# Designing a minibinder against an archaeal DUF4325 protein

How do you cover a surface that mixes greasy side chains with charged ones? This site on an archaeal DUF4325 domain-containing protein sets leucines and tyrosines among arginines and aspartates, so a binder has to bury hydrocarbon without stranding a charge.

Here is the target: MITCQSETILSLRAQVSSNLALRYSADDLFDYINNLNESRIVLDFSGIESITRSFAHQYILNKSKSNKQIVECDVPINIKPMFELVERQHSNQRREAIIAI

And here is our starting minibinder, 74 residues long: NPRRFMRKLTDEEEIKLILDSIEDDIGYIEEDTEELETADDDDREETFAQLVNDIGDLRSNVELLIKAIRKALA

In silico complex, binder last:
């Protein structure tokens, strides 16, 4: 039997809010996540009603810096487009920075 | 229930953080309007949708600010 570093499941509604509005909240979330012992973190988006561009941008940035394996589940249909937009913008900014060199 | 780390924010700290997010919203709106000034027909619809979204974010954060100020003054 191997008892590995297990995953943990975090409800974003419980940990943050059903309305993901503040850039600070994304920072606070990842301060907590990055100090957990587990290497695999499941973020449960059940019950999230809204997300702002400011939160989404900071979330994507912080996720890209984290060494945790982040798994997102139950992401409501109404917030997926914001994540896709922000991820595209994040990738474009990296490409433009590379080209400018 | 998973244990979470959460520090308590004073009313003043909460208000300051909401103001930071409002400043973000204003910056996004300014960026969007600059892009609209130079958008060709192909880009204009997407840029307008971004502007509408960022205005919605501003409205939501102003609502949060009103609630936070009312709590602080209660």
């Amino acid at each position: 039997m191997i008892t590995c570093q297990s995953e943990t499941i975090l409800s974003l509604r419980a940990q943050v809010s059903s309305n993901l509005a503040l850039r600070y909240s994304a920072d606070d979330l990842f301060d907590y996540i990055n100090n957990l012992n587990e290497s695999r973190i499941v973020l449960d988006f059940s019950g999230i009603e809204s997300i702002t561009r400011s939160f989404a941008h900071q979330y994507i940035l912080n996720k890209s810096k984290s060494n945790k394996q982040i798994v997102e589940c139950d992401v409501p249909i109404n917030i997926k487009p914001m994540f896709e937009l922000v991820e595209r913008q994040h990738s474009n900014q990296r490409r433009e920075a590379i080209i400018a060199i | 229930n998973p244990r979470r780390f959460m520090r308590k924010l004073t009313d003043e700290e909460e208000i300051k953080l909401i103001l930071d997010s409002i400043e973000d919203d204003i910056g996004y709106i300014e960026e969007d309007t600059e892009e609209l000034e130079t958008a060709d027909d192909d880009d204009r619809e997407e840029t307008f949708a971004q502007l509408v979204n960022d205005i919605g974010d501003l409205r939501s954060n102003v609502e949060l600010l009103i609630k936070a100020i009312r709590k602080a003054l209660a």

An N-terminal loop and two helices of the binder meet the target. Every structure and binding outcome here is computed rather than measured. Each round makes substitutions in the current lead, the best design so far.

## Round 1: Arg4Lys, Leu9Ala, Asp32Gly

With Arg4Lys, Leu9Ala and Asp32Gly, the binder ends up with worse predicted binding. Lys4 loses arginine's hydrogen bond to the target's Gln15 backbone, Ala9 no longer reaches target Tyr24, and Gly32 gives up a salt bridge to target Arg53. Any of these losses could matter. We keep the starting design.

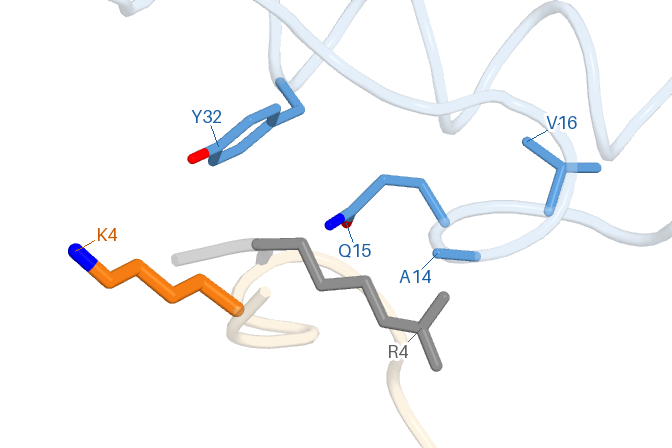
Arg4Lys near target Gln15 and Tyr32, with the old side chain gray, the new one orange and target residues blue. Only one of the repeated predictions is pictured each time, with dashes for its possible hydrogen bonds; some don't hold up in repeat predictions, and the text doesn't count them.

## Round 2: Leu9Phe, Asp20Thr

Honestly, the Leu9Phe and Asp20Thr mutant looks like a big step backward in the prediction. Leu9 had rested against target Tyr24, while Asp20 only grazed target Arg23. Now no reliable binding arrangement emerges. Phenylalanine may be too bulky, or threonine may weaken the helix.

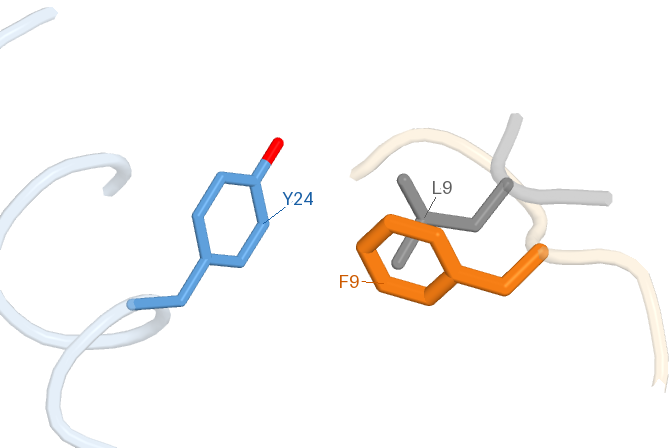
Leu9Phe beside target Tyr24.

## Round 3: Met6Phe, Leu64Ile

The Met6Phe and Leu64Ile variant probably binds more strongly, as modelled. Ile64 settles against target Leu22, which leucine only brushed. Phe6 loses methionine's faint contacts, but its binder neighbor Phe5 gains packing against target Asp28 and Leu29, so any benefit from position 6 may be indirect. Both substitutions carry forward.

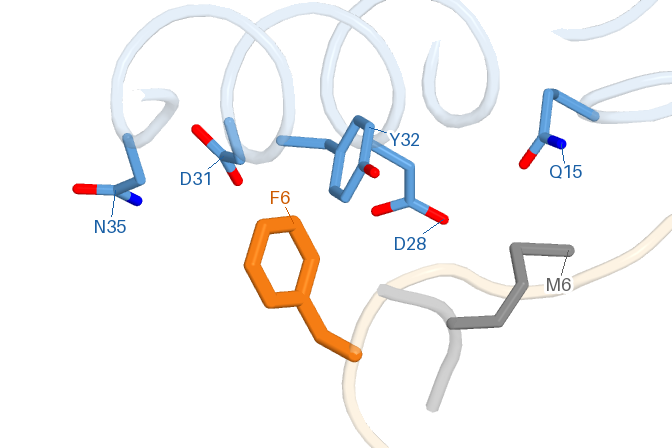
Met6Phe near target Gln15, Asp28 and Tyr32.

## Round 4: Pro2Val, Leu17Trp, Ile18Met, Asn61His

The variant with Pro2Val, Leu17Trp, Ile18Met and Asn61His is expected to bind far less avidly than the current lead. Trp17 and Met18 still meet target Tyr24 and Leu22, and His61 adds a hydrogen bond to the target's Ala21 backbone. But binder Ser21 loses its hold on target Leu22 and the Arg23 backbone, and binder Asp24 stops packing against target Ser54. Perhaps the larger side chains shift the first helix.

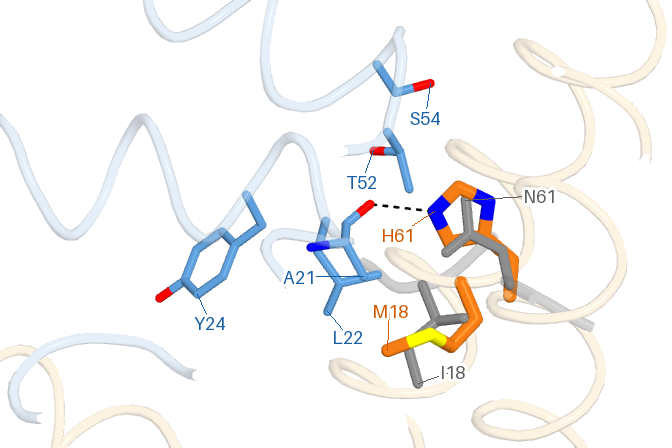
Asn61His and Ile18Met around target Ala21, Leu22 and Thr52.

## Round 5: Asp24Asn, Glu31Ile

According to the structural model, Asp24Asn with Glu31Ile sharply decreases binding. Asp24 had formed a salt bridge with target Arg23, and Glu31 another with target Arg53. With both charges gone, the binder cannot be placed with confidence, which suggests that at least one pairing is important.

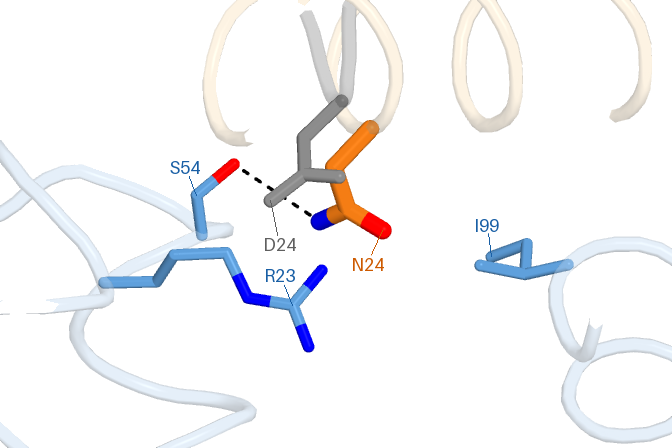
Asp24Asn beside target Arg23 and Ser54.

## Round 6: Pro2Asn, Ile18Thr, Ser21Gln

After Pro2Asn, Ile18Thr and Ser21Gln, predicted binding deteriorates badly, leaving no dependable complex. Ile18 had leaned on target Leu22, and Ser21 had hydrogen-bonded to target Ser54 and the Arg23 backbone. Glutamine is polar too, but may be too long for serine's place.

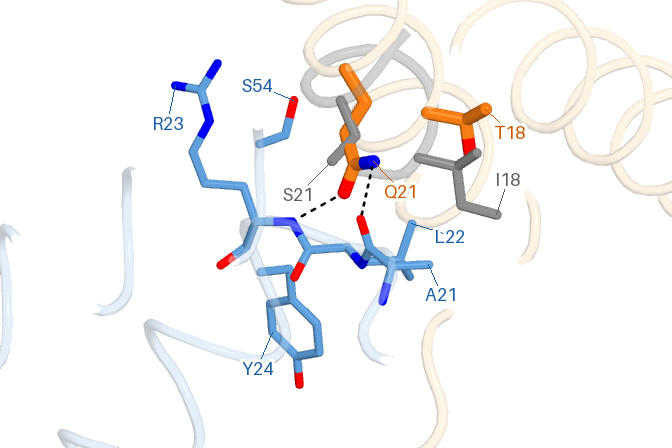
Ser21Gln and Ile18Thr near target Leu22, Arg23 and Ser54.

## Round 7: Phe6Val, Asp54Arg

As for Phe6Val and Asp54Arg, the binder ends up far worse in computed binding, with its placement uncertain. Phe6 had no stable contact, whereas Asp54 paired with target Arg53. Turning that attraction into repulsion is a plausible cause, though valine may contribute.

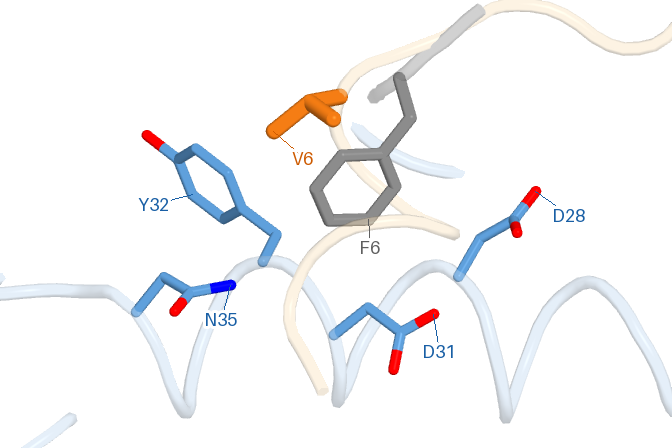
Phe6Val, laid onto the earlier design's pose, near target Asp28 and Tyr32.

## Round 8: Phe5Ile, Asp40Gly, Gln50Arg

The Phe5Ile, Asp40Gly and Gln50Arg mutant looks like an improvement in the prediction. Ile5 keeps contact with target Gln15, Leu29 and Tyr32, and binder Phe6 now reaches target Val16 and Ser25, as if the smaller neighbor lets the loop resettle. Gly40 has no lasting target contact. Arg50 retains packing against target Leu85, despite bringing positive charge near target Arg53. We adopt all three.

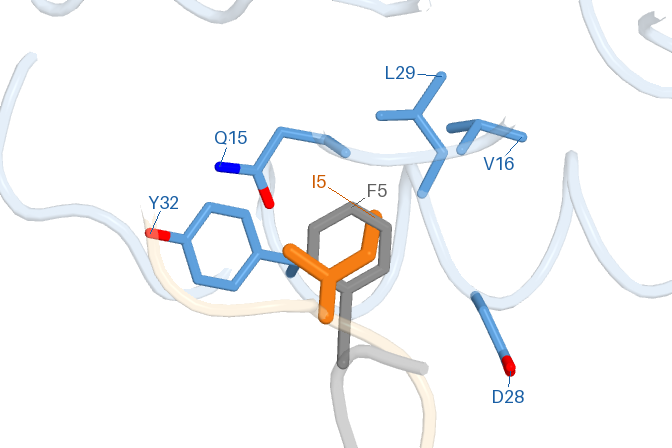
Phe5Ile among target Gln15, Leu29 and Tyr32.

## Round 9: Ile5Thr, Asp57Gln

The Ile5Thr and Asp57Gln variant is predicted to bind much less strongly, and finds no convincing fit. Threonine offers less hydrocarbon to target Leu29 and Tyr32. Glutamine could disturb Asp57's packing against target Thr52 and its hydrogen bond to the target's Arg53 backbone. We cannot separate the two.

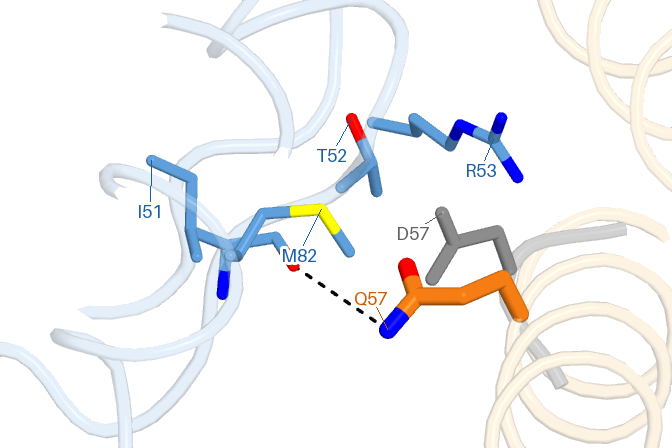
Asp57Gln beside target Thr52 and Arg53.

## Round 10: Arg7Lys, Leu17Lys

The Arg7Lys and Leu17Lys variant is expected to bind about as well as the current lead. Arg7 only skimmed target Tyr24, while Lys7 forms a salt bridge with target Asp31. Lys17 preserves leucine's contact with target Tyr24, presumably through its hydrocarbon stem. With no net gain, we keep neither.

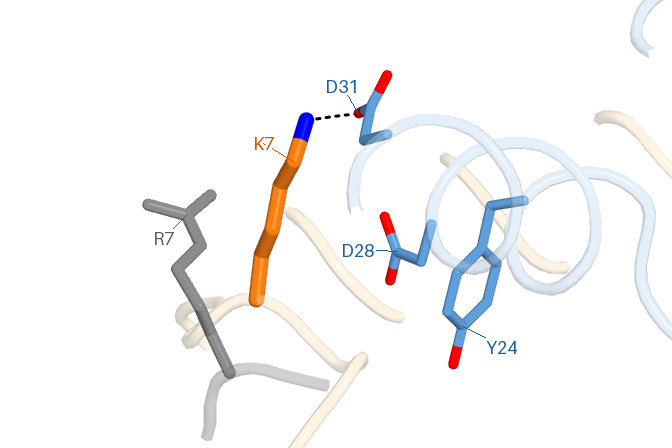
Arg7Lys near target Tyr24, Asp28 and Asp31.

## Round 11: Arg3Tyr, Ser21Arg, Asn61Ile

According to the model, Arg3Tyr, Ser21Arg and Asn61Ile greatly decrease binding, and no trustworthy arrangement remains. Arg3 and Asn61 made only glancing contacts, while Ser21 was hydrogen-bonded to the target's backbone. Again a long replacement for that serine is suspect, though again it comes with other changes.

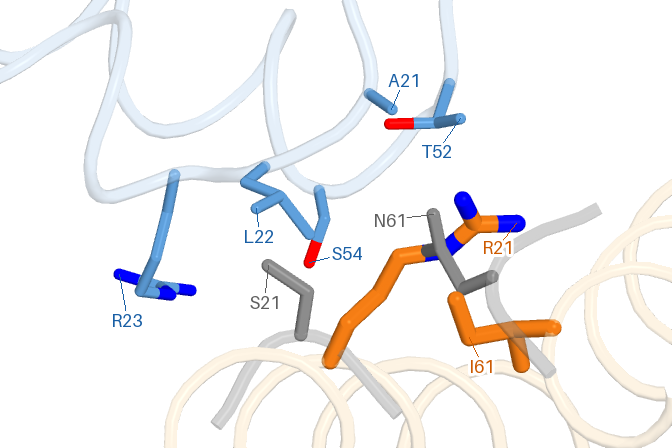
Ser21Arg and Asn61Ile near target Ala21, Leu22, Arg23 and Ser54.

## Round 12: Arg3Ser, Tyr28Phe, Ser60Leu, Asn61Gln

After Arg3Ser, Tyr28Phe, Ser60Leu and Asn61Gln, computed binding improves. Without its hydroxyl, the ring at binder position 28 lies against target His57 as well as Arg53. Leu60 reaches target Ala21, which serine did not, and Gln61 turns a light touch into a hydrogen bond to that alanine's backbone. Ser3, like arginine, just grazes target Gln15. All four carry forward, with the credit unresolved.

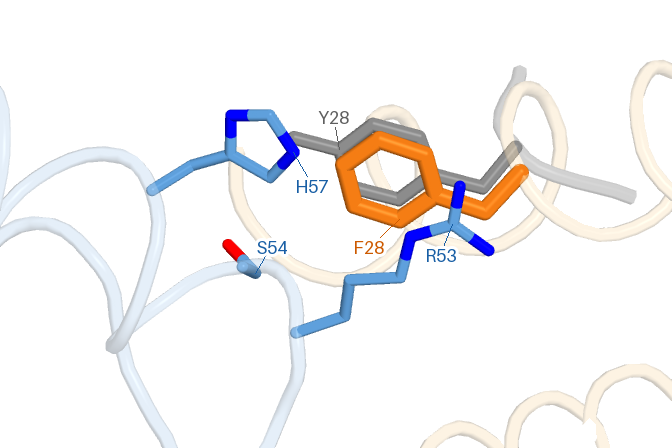
Tyr28Phe beside target Arg53, Ser54 and His57.

## Round 13: Asp25Thr, Thr33Val

With Asp25Thr and Thr33Val, the binder ends up binding better in the prediction. Thr25 now brushes target Ser54, and binder Phe28 gains packing there too. Position 33 makes no consistent contact either way. These small changes do not fully explain the gain, but both substitutions join the current lead.

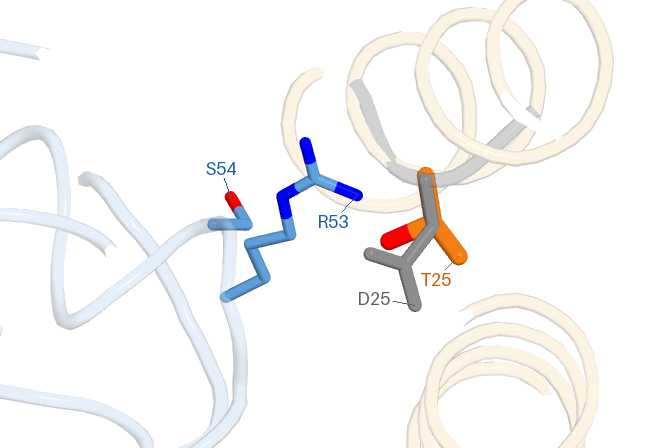
Asp25Thr near target Arg53 and Ser54.

## Round 14: Ile5Ala, Phe6Val, Asp24Leu, Phe28Leu

Honestly, the Ile5Ala, Phe6Val, Asp24Leu and Phe28Leu mutant looks like a large step backward as modelled. Ala5 and Val6 lose their predecessors' packing, Leu24 touches target Arg23 but cannot pair with its charge, and Leu28 lets go of target Ser54 and His57. New polar contacts from binder Arg4 and Gln61 apparently cannot compensate.

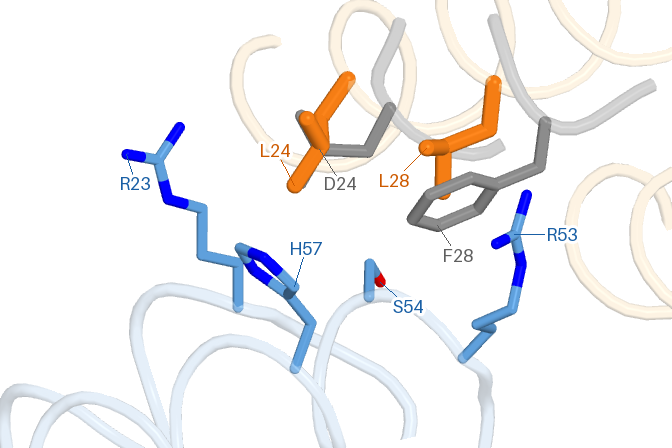
Asp24Leu and Phe28Leu near target Arg23, Arg53, Ser54 and His57.

## Round 15: Phe6Leu, Leu60Phe

The Phe6Leu and Leu60Phe variant probably binds more strongly, by the prediction. Leu6 gives up target Asp28 but still covers Val16 and Ser25, while Phe60's broader ring spans target Asn19 as well as Ala21. Binder Ser3 also gains a hydrogen bond to the target's Gln15 backbone, and binder Arg7 settles against target Tyr24. We keep both.

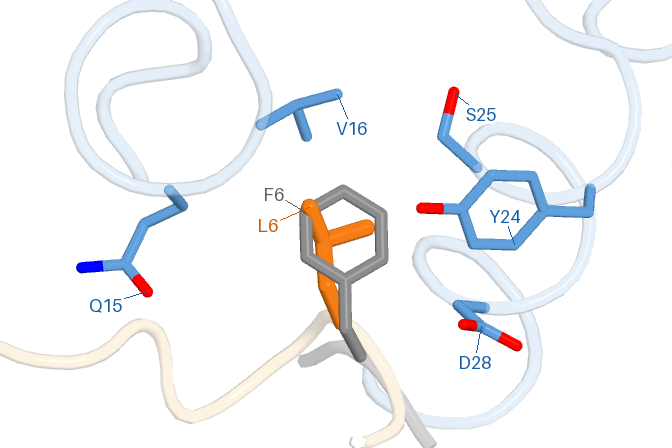
Phe6Leu near target Val16, Ser25 and Asp28.

## Round 16: Ile18Ser, Arg50Leu

The Ile18Ser and Arg50Leu variant is expected to bind about as avidly as the current lead. Ser18 loses most of the contact with target Leu22. Leu50 stays against target Leu85 and removes the like charge beside target Arg53. The effects may cancel, or both may be small. The current lead stands.

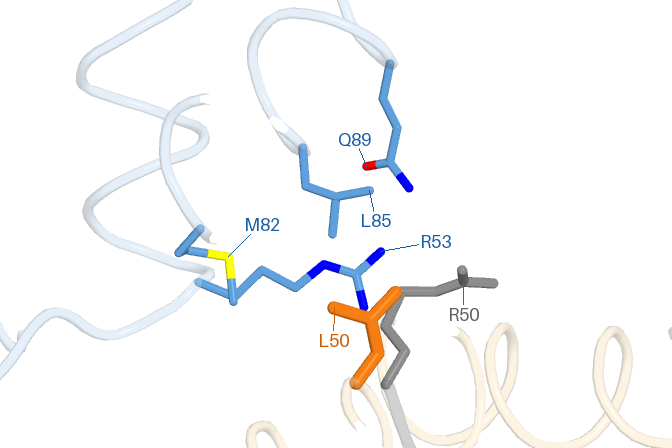
Arg50Leu near target Arg53 and Leu85.

## Round 17: Arg50Asp, Phe60Asn

According to the structural model, Arg50Asp with Phe60Asn leaves binding essentially unaffected. Asp50 loses contact with target Arg53 and Leu85, and binder Glu46 loses its salt bridge to target Arg88. Asn60 trades ring packing for a hydrogen bond to target Asn19. That bond, or relief of repulsion, may offset the losses. Neither substitution is kept.

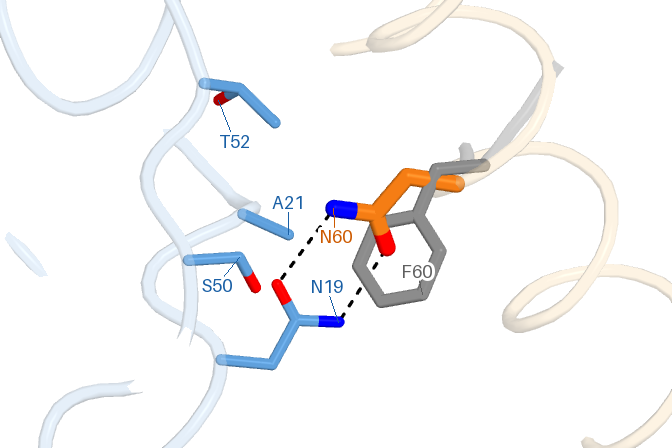
Phe60Asn beside target Asn19 and Ala21.

## What this target wants

The best design overall comes from round 15, with a confidently modelled interface and far better predicted binding than the start. It carries Arg3Ser, Phe5Ile, Met6Leu, Asp25Thr, Tyr28Phe, Thr33Val, Asp40Gly, Gln50Arg, Ser60Phe, Asn61Gln and Leu64Ile.

Here is its sequence: NPSRILRKLTDEEEIKLILDSIEDTIGFIEEDVEELETAGDDDREETFARLVNDIGDLRFQVEILIKAIRKALA

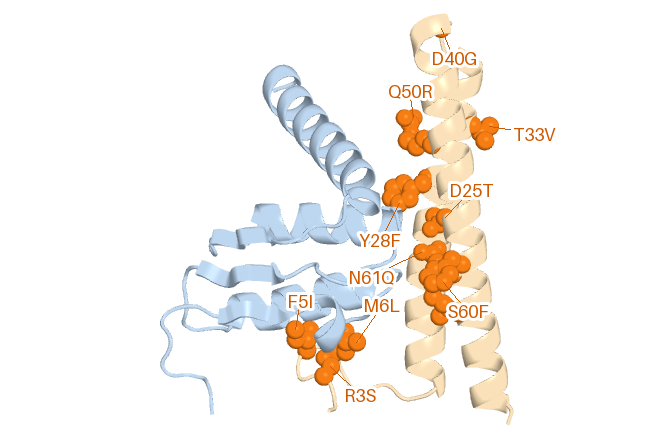
The final complex, with the target pale blue, the binder pale orange and side chains that differ from the start as orange spheres.

Because substitutions always come in groups, our lessons about single positions are inferences. The predictions favor acids facing the target's arginines: binder Asp24 for target Arg23, and binder Glu31, Asp32 and Asp54 for target Arg53. They also favor polar side chains of the right length to meet the target's backbone, namely the binder's small Ser21, its Asp57 and its Gln61.

Around that polar core, they favor hydrophobic packing. In the binder's loop, Ile5 covers target Leu29 and Tyr32, Leu6 covers target Val16, and Leu9 meets target Tyr24. On its helices, Phe28 lies against target Arg53 and His57, and Phe60 against target Asn19 and Ala21. Binder positions 17, 18, 50 and 60 appear to tolerate quite different chemistry in some combinations.

The predictions argue against removing or reversing the arginine-facing charges in that core, lengthening binder Ser21, or trimming the loop's hydrophobic side chains to alanine, valine or threonine.